Designing a minibinder against a bacterial 2-oxoacid:acceptor oxidoreductase family protein

The surface that this 75-residue binder covers combines a helix, neighbouring strands and several loops of the target, a bacterial 2-oxoacid:acceptor oxidoreductase family protein. All structures and binding effects described here are computed, not measured.

Target sequence: MLEIIMAGFGGQGVMSMGQLITYSGMIEDKEVSWMPSYGPEMRGGTANCTVVVSENPIGSPVVTEPDVVIAMNLPSLDKFESQVKPGGVLIVNSSLIERKCERDDITVIEVPANDIANELGSSKIANMVVLGSLIAQTNVVKKDSVIGALKKVLPEHRHNLIPLNEQAIDKGSEYCK

Starting binder: FKGLIRAFKEVARLARTDADRAFRRFKRLVRRYFSSRETQEANFKALKNLLDHRKLGDVEFFLLVVLYRAIRANQ

This is the structural model for those sequences.
Amino acid sequence: MLEIIMAGFGGQGVMSMGQLITYSGMIEDKEVSWMPSYGPEMRGGTANCTVVVSENPIGSPVVTEPDVVIAMNLPSLDKFESQVKPGGVLIVNSSLIERKCERDDITVIEVPANDIANELGSSKIANMVVLGSLIAQTNVVKKDSVIGALKKVLPEHRHNLIPLNEQAIDKGSEYCK
Amino acid sequence: FKGLIRAFKEVARLARTDADRAFRRFKRLVRRYFSSRETQEANFKALKNLLDHRKLGDVEFFLLVVLYRAIRANQ
């Protein structure tokens, strides 16, 4: 069972990342849970979601000590860094976050997601770079399942970017420990 | 089917201002629309077919996952 919190600004594709992992888990015939949050922080542009993927039935959708946190921006890192389980994983968008994580009991992966996305030709695929790191680090779902899910989860006006999303996932997969 | 989606979208809006009422309404909708295996499967198929044509909104995707979990729990 893997419990994941994904957090960032509303425009950073946090919900799409969560939906892609969740739907990929469904493709793989696994137990899944997806919980979006748009709380009062929405005026500050903050969004988060929680994903659970398991081979076994999921008892509670509430996640208080995630195995993985993805922080796309500094406010998300500040909020969720302390919640990562000892021995867990923290994936940080280092293009936007200069502060170093102070924890020595977790694995920290710094992904320069916006820089990689820009090198590939679109700032809109930074979330897919981060998703590639998650998959490579955790094997929560298979890459092929995620690729198969892209047309289902991405908005229609971004379907022309699907091949570029695959390249972003591949580049992100280089960021694992 | 569209009436079902609209009803759950209204619950999502209510949850921002009155969480207790939203939760009670959510439970009633689940009981009314997802209580039988046949109803769960029919609505799941409808959402899956919609996916073949367009991206689901967040409420629609959430319901897809809820129905997926309910159907698996019946097996």

The binder's fourth helix lays F61, F62, L64, V65 and Y68 over target residues that include T22, Y23, M26 and W34. At one end, binder D58 hydrogen-bonds to target Q19, and at the other, binder R72 forms salt bridges with target D29 and E31. Each variant edits the template, meaning the best design so far.

The first variant carries R16Y, F44L and D52W, and is predicted to bind more weakly. In the binder's third helix, L44 loses the contact that phenylalanine made with target M26. W52 lies against target Y23, M26 and K152 but gives up aspartate's salt bridge to K152, so the added bulk may not repay the losses. Position 16, in the first helix, has no stable contact either way.

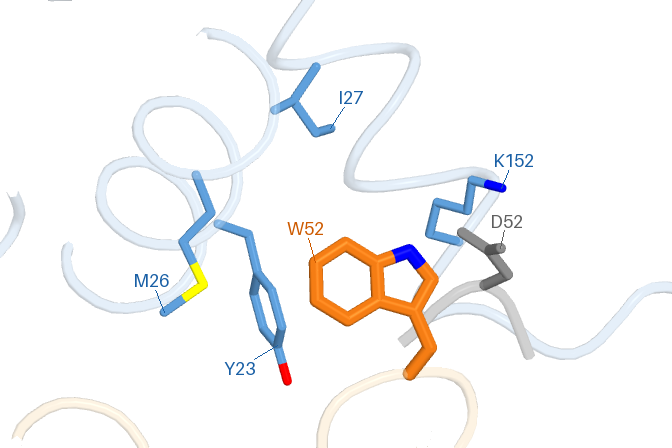
D52W near target Y23, M26, I27 and K152, with the old binder overlaid on the new pose; the old side chain is gray, the new one orange and the target blue. These views use one predicted model apiece and draw its polar contacts as dashes; the description keeps to bonds found in a majority of the models.

With R16D, F61L and R72A, predicted binding is far weaker, and no reliable pose emerges. Binder F61 had nestled among target Q19, T22, Y23 and W34, where leucine would offer less surface and no aromatic ring. Alanine at 72 cannot pair with the target's acidic residues. Either loss could matter.

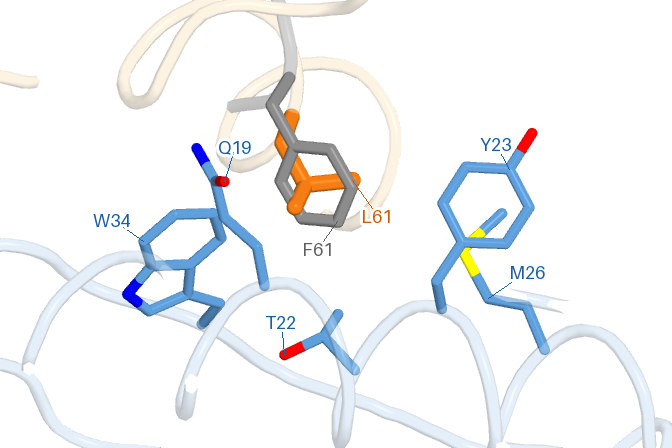
F61L with target Q19, T22, Y23, M26 and W34.

Combining R16F, D58Y and F62V also gives far weaker predicted binding. The model cannot place this binder with confidence, so only the old contacts offer clues. Binder D58 and F62 both rested against target W34. Tyrosine may be too large to preserve the hydrogen bond from 58 to target Q19, and valine too short to cover the tryptophan.

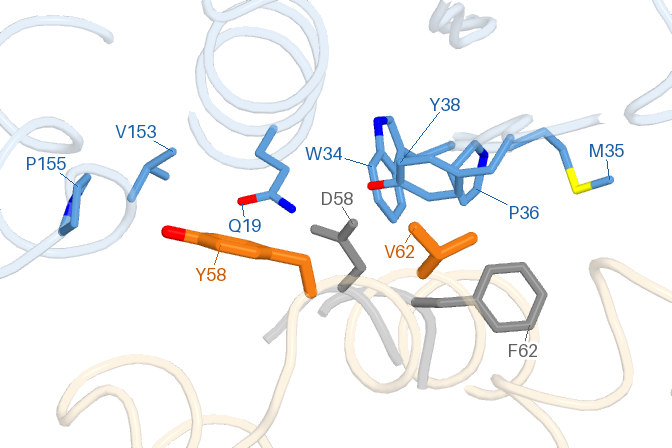
D58Y and F62V overlaid on the earlier pose, around target Q19, W34, M35 and P36.

The variant with F61S, V65L and Y68D is predicted to bind far more weakly, with no dependable pose. Binder Y68 had covered target M26 and V32 and hydrogen-bonded to the backbone of K30. Two aromatic rings become small polar groups, probably stripping the hydrophobic face, and this obscures any effect of enlarging V65 beside target T22 and S33.

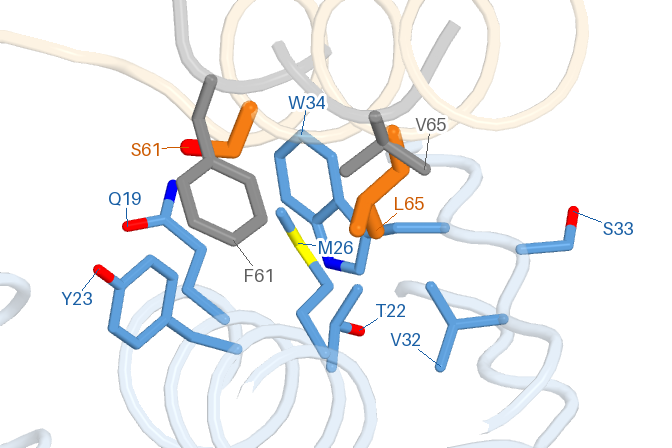
V65L and F61S overlaid on the earlier pose, near target T22, Y23, S33 and W34.

Next come A46V, K48R and A70I, which together are predicted to bind more tightly. Binder K48 only grazed target Y23, whereas R48 lies against it, as arginine's flat guanidinium group often does with aromatic rings. V46 and I70 make no stable target contact. Elsewhere, binder V65 gains target M26 while F44 loses it. No single edit can be credited, and all three enter the template.

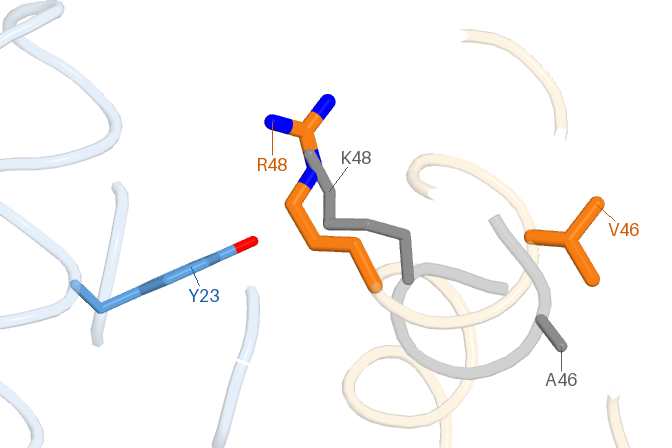
K48R and A46V, shown with target Y23.

Introducing F61L, F62H and R72T makes predicted binding far weaker and leaves the pose uncertain. Leucine again replaces the central ring, histidine is more polar than the phenylalanine that covered target W34 and P36, and threonine lacks the reach and charge to pair with target D29 and E31.

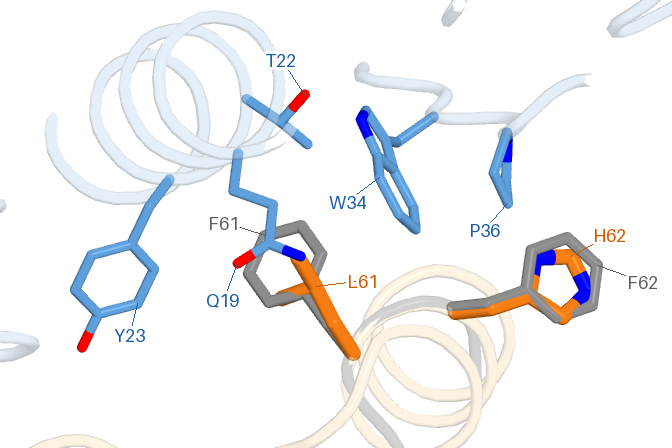
F61L and F62H overlaid on the earlier pose, with target Q19, T22, Y23, W34 and P36.

A variant with F44Y, R48D and K55L is predicted to bind far more weakly. Binder D48 exchanges the contact with target Y23 for a salt bridge to K152, which may be worth little on an exposed surface. Y44 only brushes target D29, and L55, in the loop before the fourth helix, only brushes V153. These changes do not fully explain so large a drop.

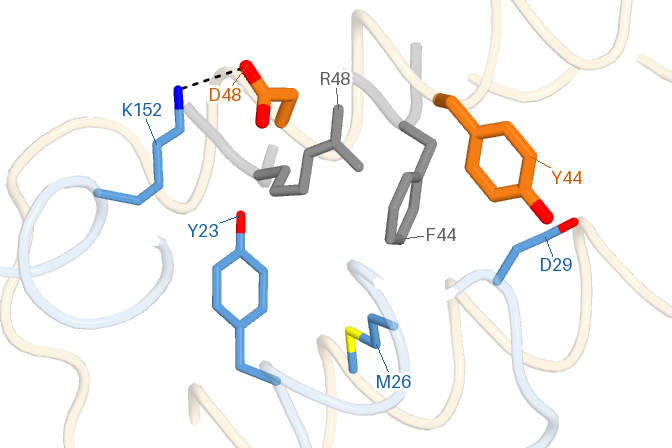
R48D and F44Y with target Y23, M26, D29 and K152.

The edits R16E, R25M and N49Q yield a design predicted to bind far more tightly. The pose shifts. Binder N49 had scarcely reached target K152, but the longer Q49 lies along target S37 and Y38 and hydrogen-bonds to the Y38 backbone. Binder E38 now hydrogen-bonds to target S60 and touches V62, and binder T39 meets target P61, while R48 leaves target Y23.

Glutamine's reach plausibly suits this strand. However, E16 and M25 (in the second helix) have no stable target contacts and could act indirectly by reducing the binder's positive charge, so the credit is shared. All three edits are carried forward.

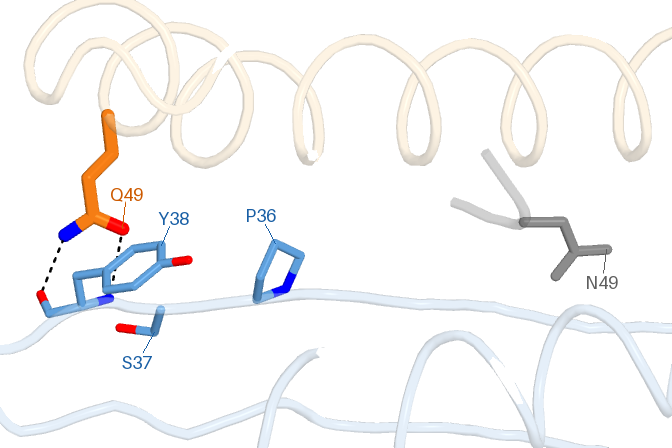
N49Q beside target P36, S37 and Y38, with the old binder overlaid on the new pose.

With E38R, V46F and R69A, the binder is predicted to bind far more weakly. R38 loses target S60 and V62, and F46 loses the contacts with target M35 and P36 that valine made in the template. A69 gives up only glancing contacts. The pose moves, separating binder Q49 from target Y38 and restoring the starting salt bridge between binder D52 and target K152. The larger side chains may not fit the template's arrangement.

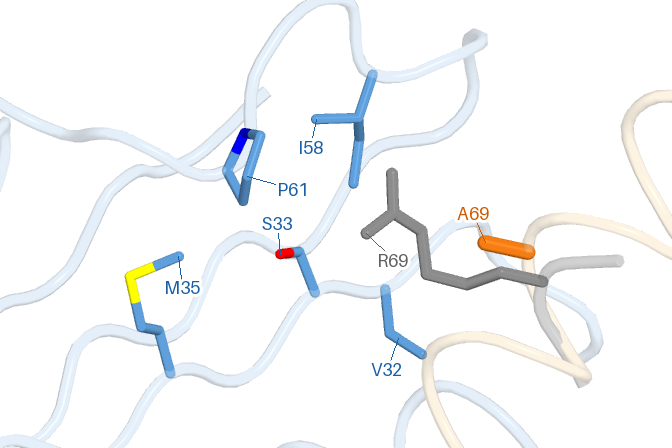
R69A with target V32, S33, M35, I58 and P61.

Far weaker binding is predicted for L50Q, F62R and R72A, and no convincing pose is found. Binder L50 had rested on target P36 and Y38, and F62 on W34 and M35. Polar replacements are probably costly to bury there, and A72 again removes the salt bridges to the target's acidic pair.

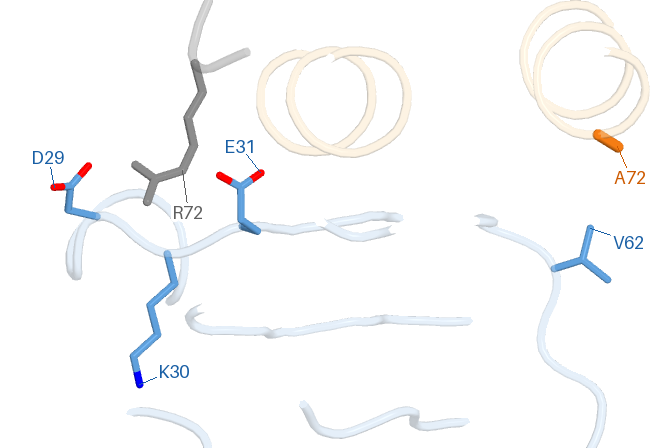
R72A overlaid on the earlier pose, with target D29, K30, E31 and V62.

The combination E38T, K55M and R69M is predicted to bind far more weakly. Binder T38 loses target S60 and V62, perhaps because it is too short. M55 skims target V153 instead of lying against Y38 as lysine did, and M69 only grazes V32. The more hydrophobic side chains find no substantial contacts to compensate.

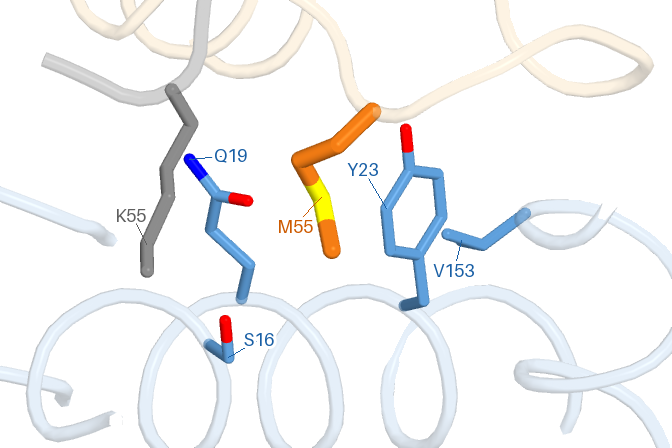
K55M with target S16, Q19, Y23 and V153, the old binder overlaid on the new pose.

For N43Y, Q49N and K55E, predicted binding is again far weaker. Restoring asparagine at binder position 49 accompanies the loss of its contacts with target S37 and Y38, and Y43 finds no lasting partner. E55 leaves target Y38 for a backbone hydrogen bond with V153. In the shifted pose, binder E16 bonds to target S37 and G39, but binder E38 and T39 lose their contacts. This supports a role for Q49 without isolating it.

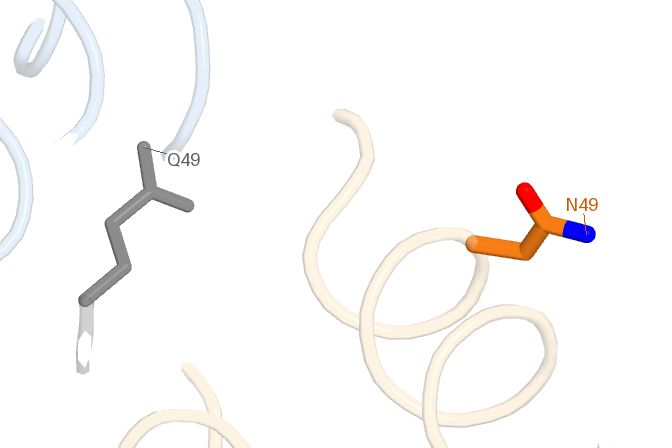
Q49N, with the old binder overlaid on the new pose and no target residue close enough to draw.

The variant bearing K55F, F61S and Y68L is predicted to bind far more weakly and has no well-defined pose. Serine would leave much of the space between target Y23 and W34 empty. L68 stays hydrophobic but lacks a hydroxyl for the target K30 backbone. Any effect of F55 near target Y38 is masked.

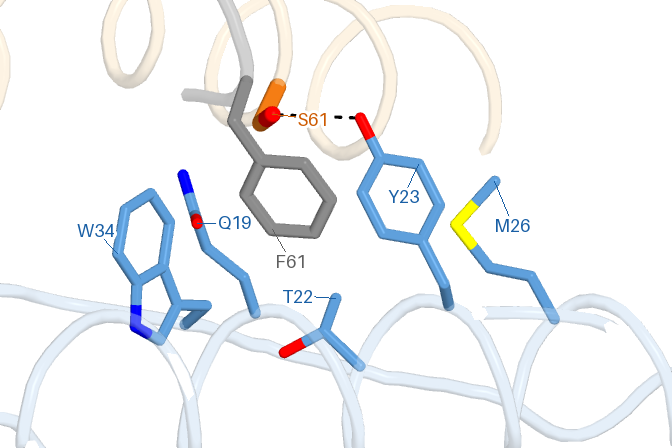
F61S with target Q19, T22, Y23, M26 and W34.

Together, K55L, D58Y and V65A give far weaker predicted binding. Binder D58 had hydrogen-bonded to both Q19 and Y38 of the target, whereas Y58 makes only light contacts. A65 keeps target M26 but loses T22. The pose shifts, and binder positions 49, 50 and 55 all stop resting against target Y38, suggesting that the contacts around this tyrosine support one another.

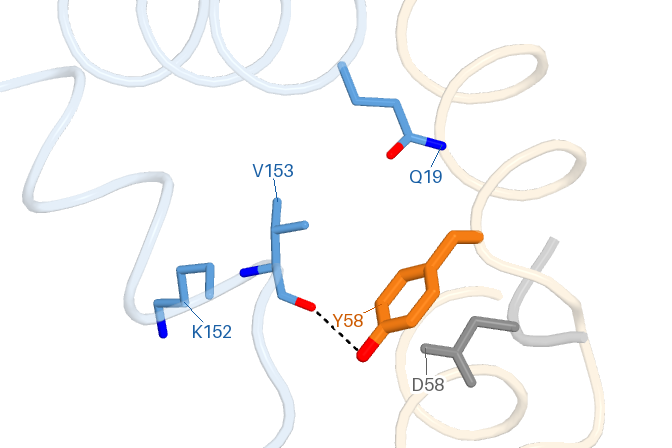
D58Y with target Q19, K152 and V153, the old binder overlaid on the new pose.

With K55R, F62Y and V65P, the design is predicted to bind far more weakly. Most contacts survive: R55 stays on target Y38, P65 on T22 and M26, and Y62 on W34, though it loses M35. The contacts explain little here. Proline lacks a backbone amide hydrogen and may destabilize the binder's fourth helix.

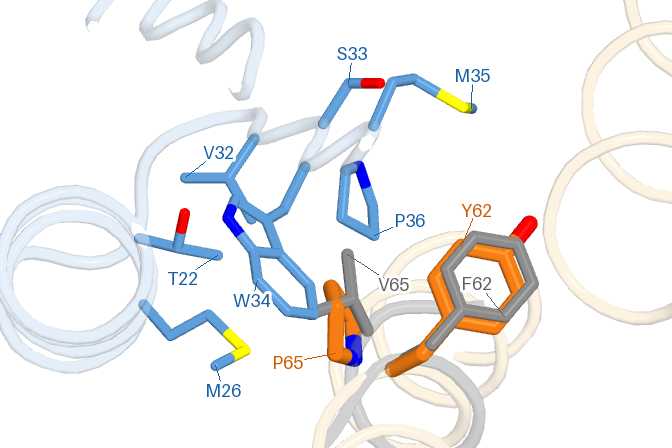
V65P and F62Y near target T22, M26, W34 and M35.

The best design overall carries R16E, R25M, A46V, K48R, N49Q and A70I. It has a confidently modelled interface and is predicted to bind far more tightly than the starting binder.

Final binder: FKGLIRAFKEVARLAETDADRAFRMFKRLVRRYFSSRETQEANFKVLRQLLDHRKLGDVEFFLLVVLYRIIRANQ

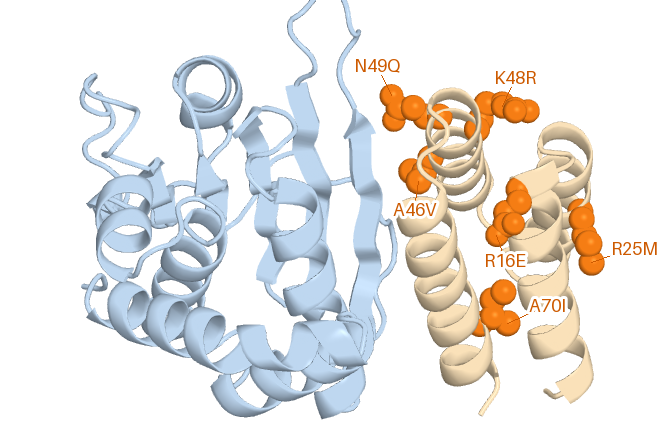
The final complex, with the target pale blue, the binder pale orange and the side chains that differ from the start as orange spheres.

For this target, the predictions favor a hydrophobic helical face with polar ends, although edits made in groups leave each position's share uncertain. On the binder, they favor phenylalanines at 61 and 62 around target W34, a compact valine at 65 against T22 and M26, and a tyrosine at 68 that covers M26 and V32 while bonding to the K30 backbone. At the ends, binder D58 offers a short hydrogen-bond acceptor to target Q19 and Y38, and R72 a long positive side chain to D29 and E31.

The predictions also favor a second line of contact, with binder V46 and L50 providing aliphatic side chains around target P36, Q49 and K55 reaching target Y38, and E38 and T39 meeting the target's S60 to V62 loop. They argue against shrinking the aromatic residues or making them polar, removing the charge at 72, adding bulky rings at 46 or 58, and placing proline in the main binding helix.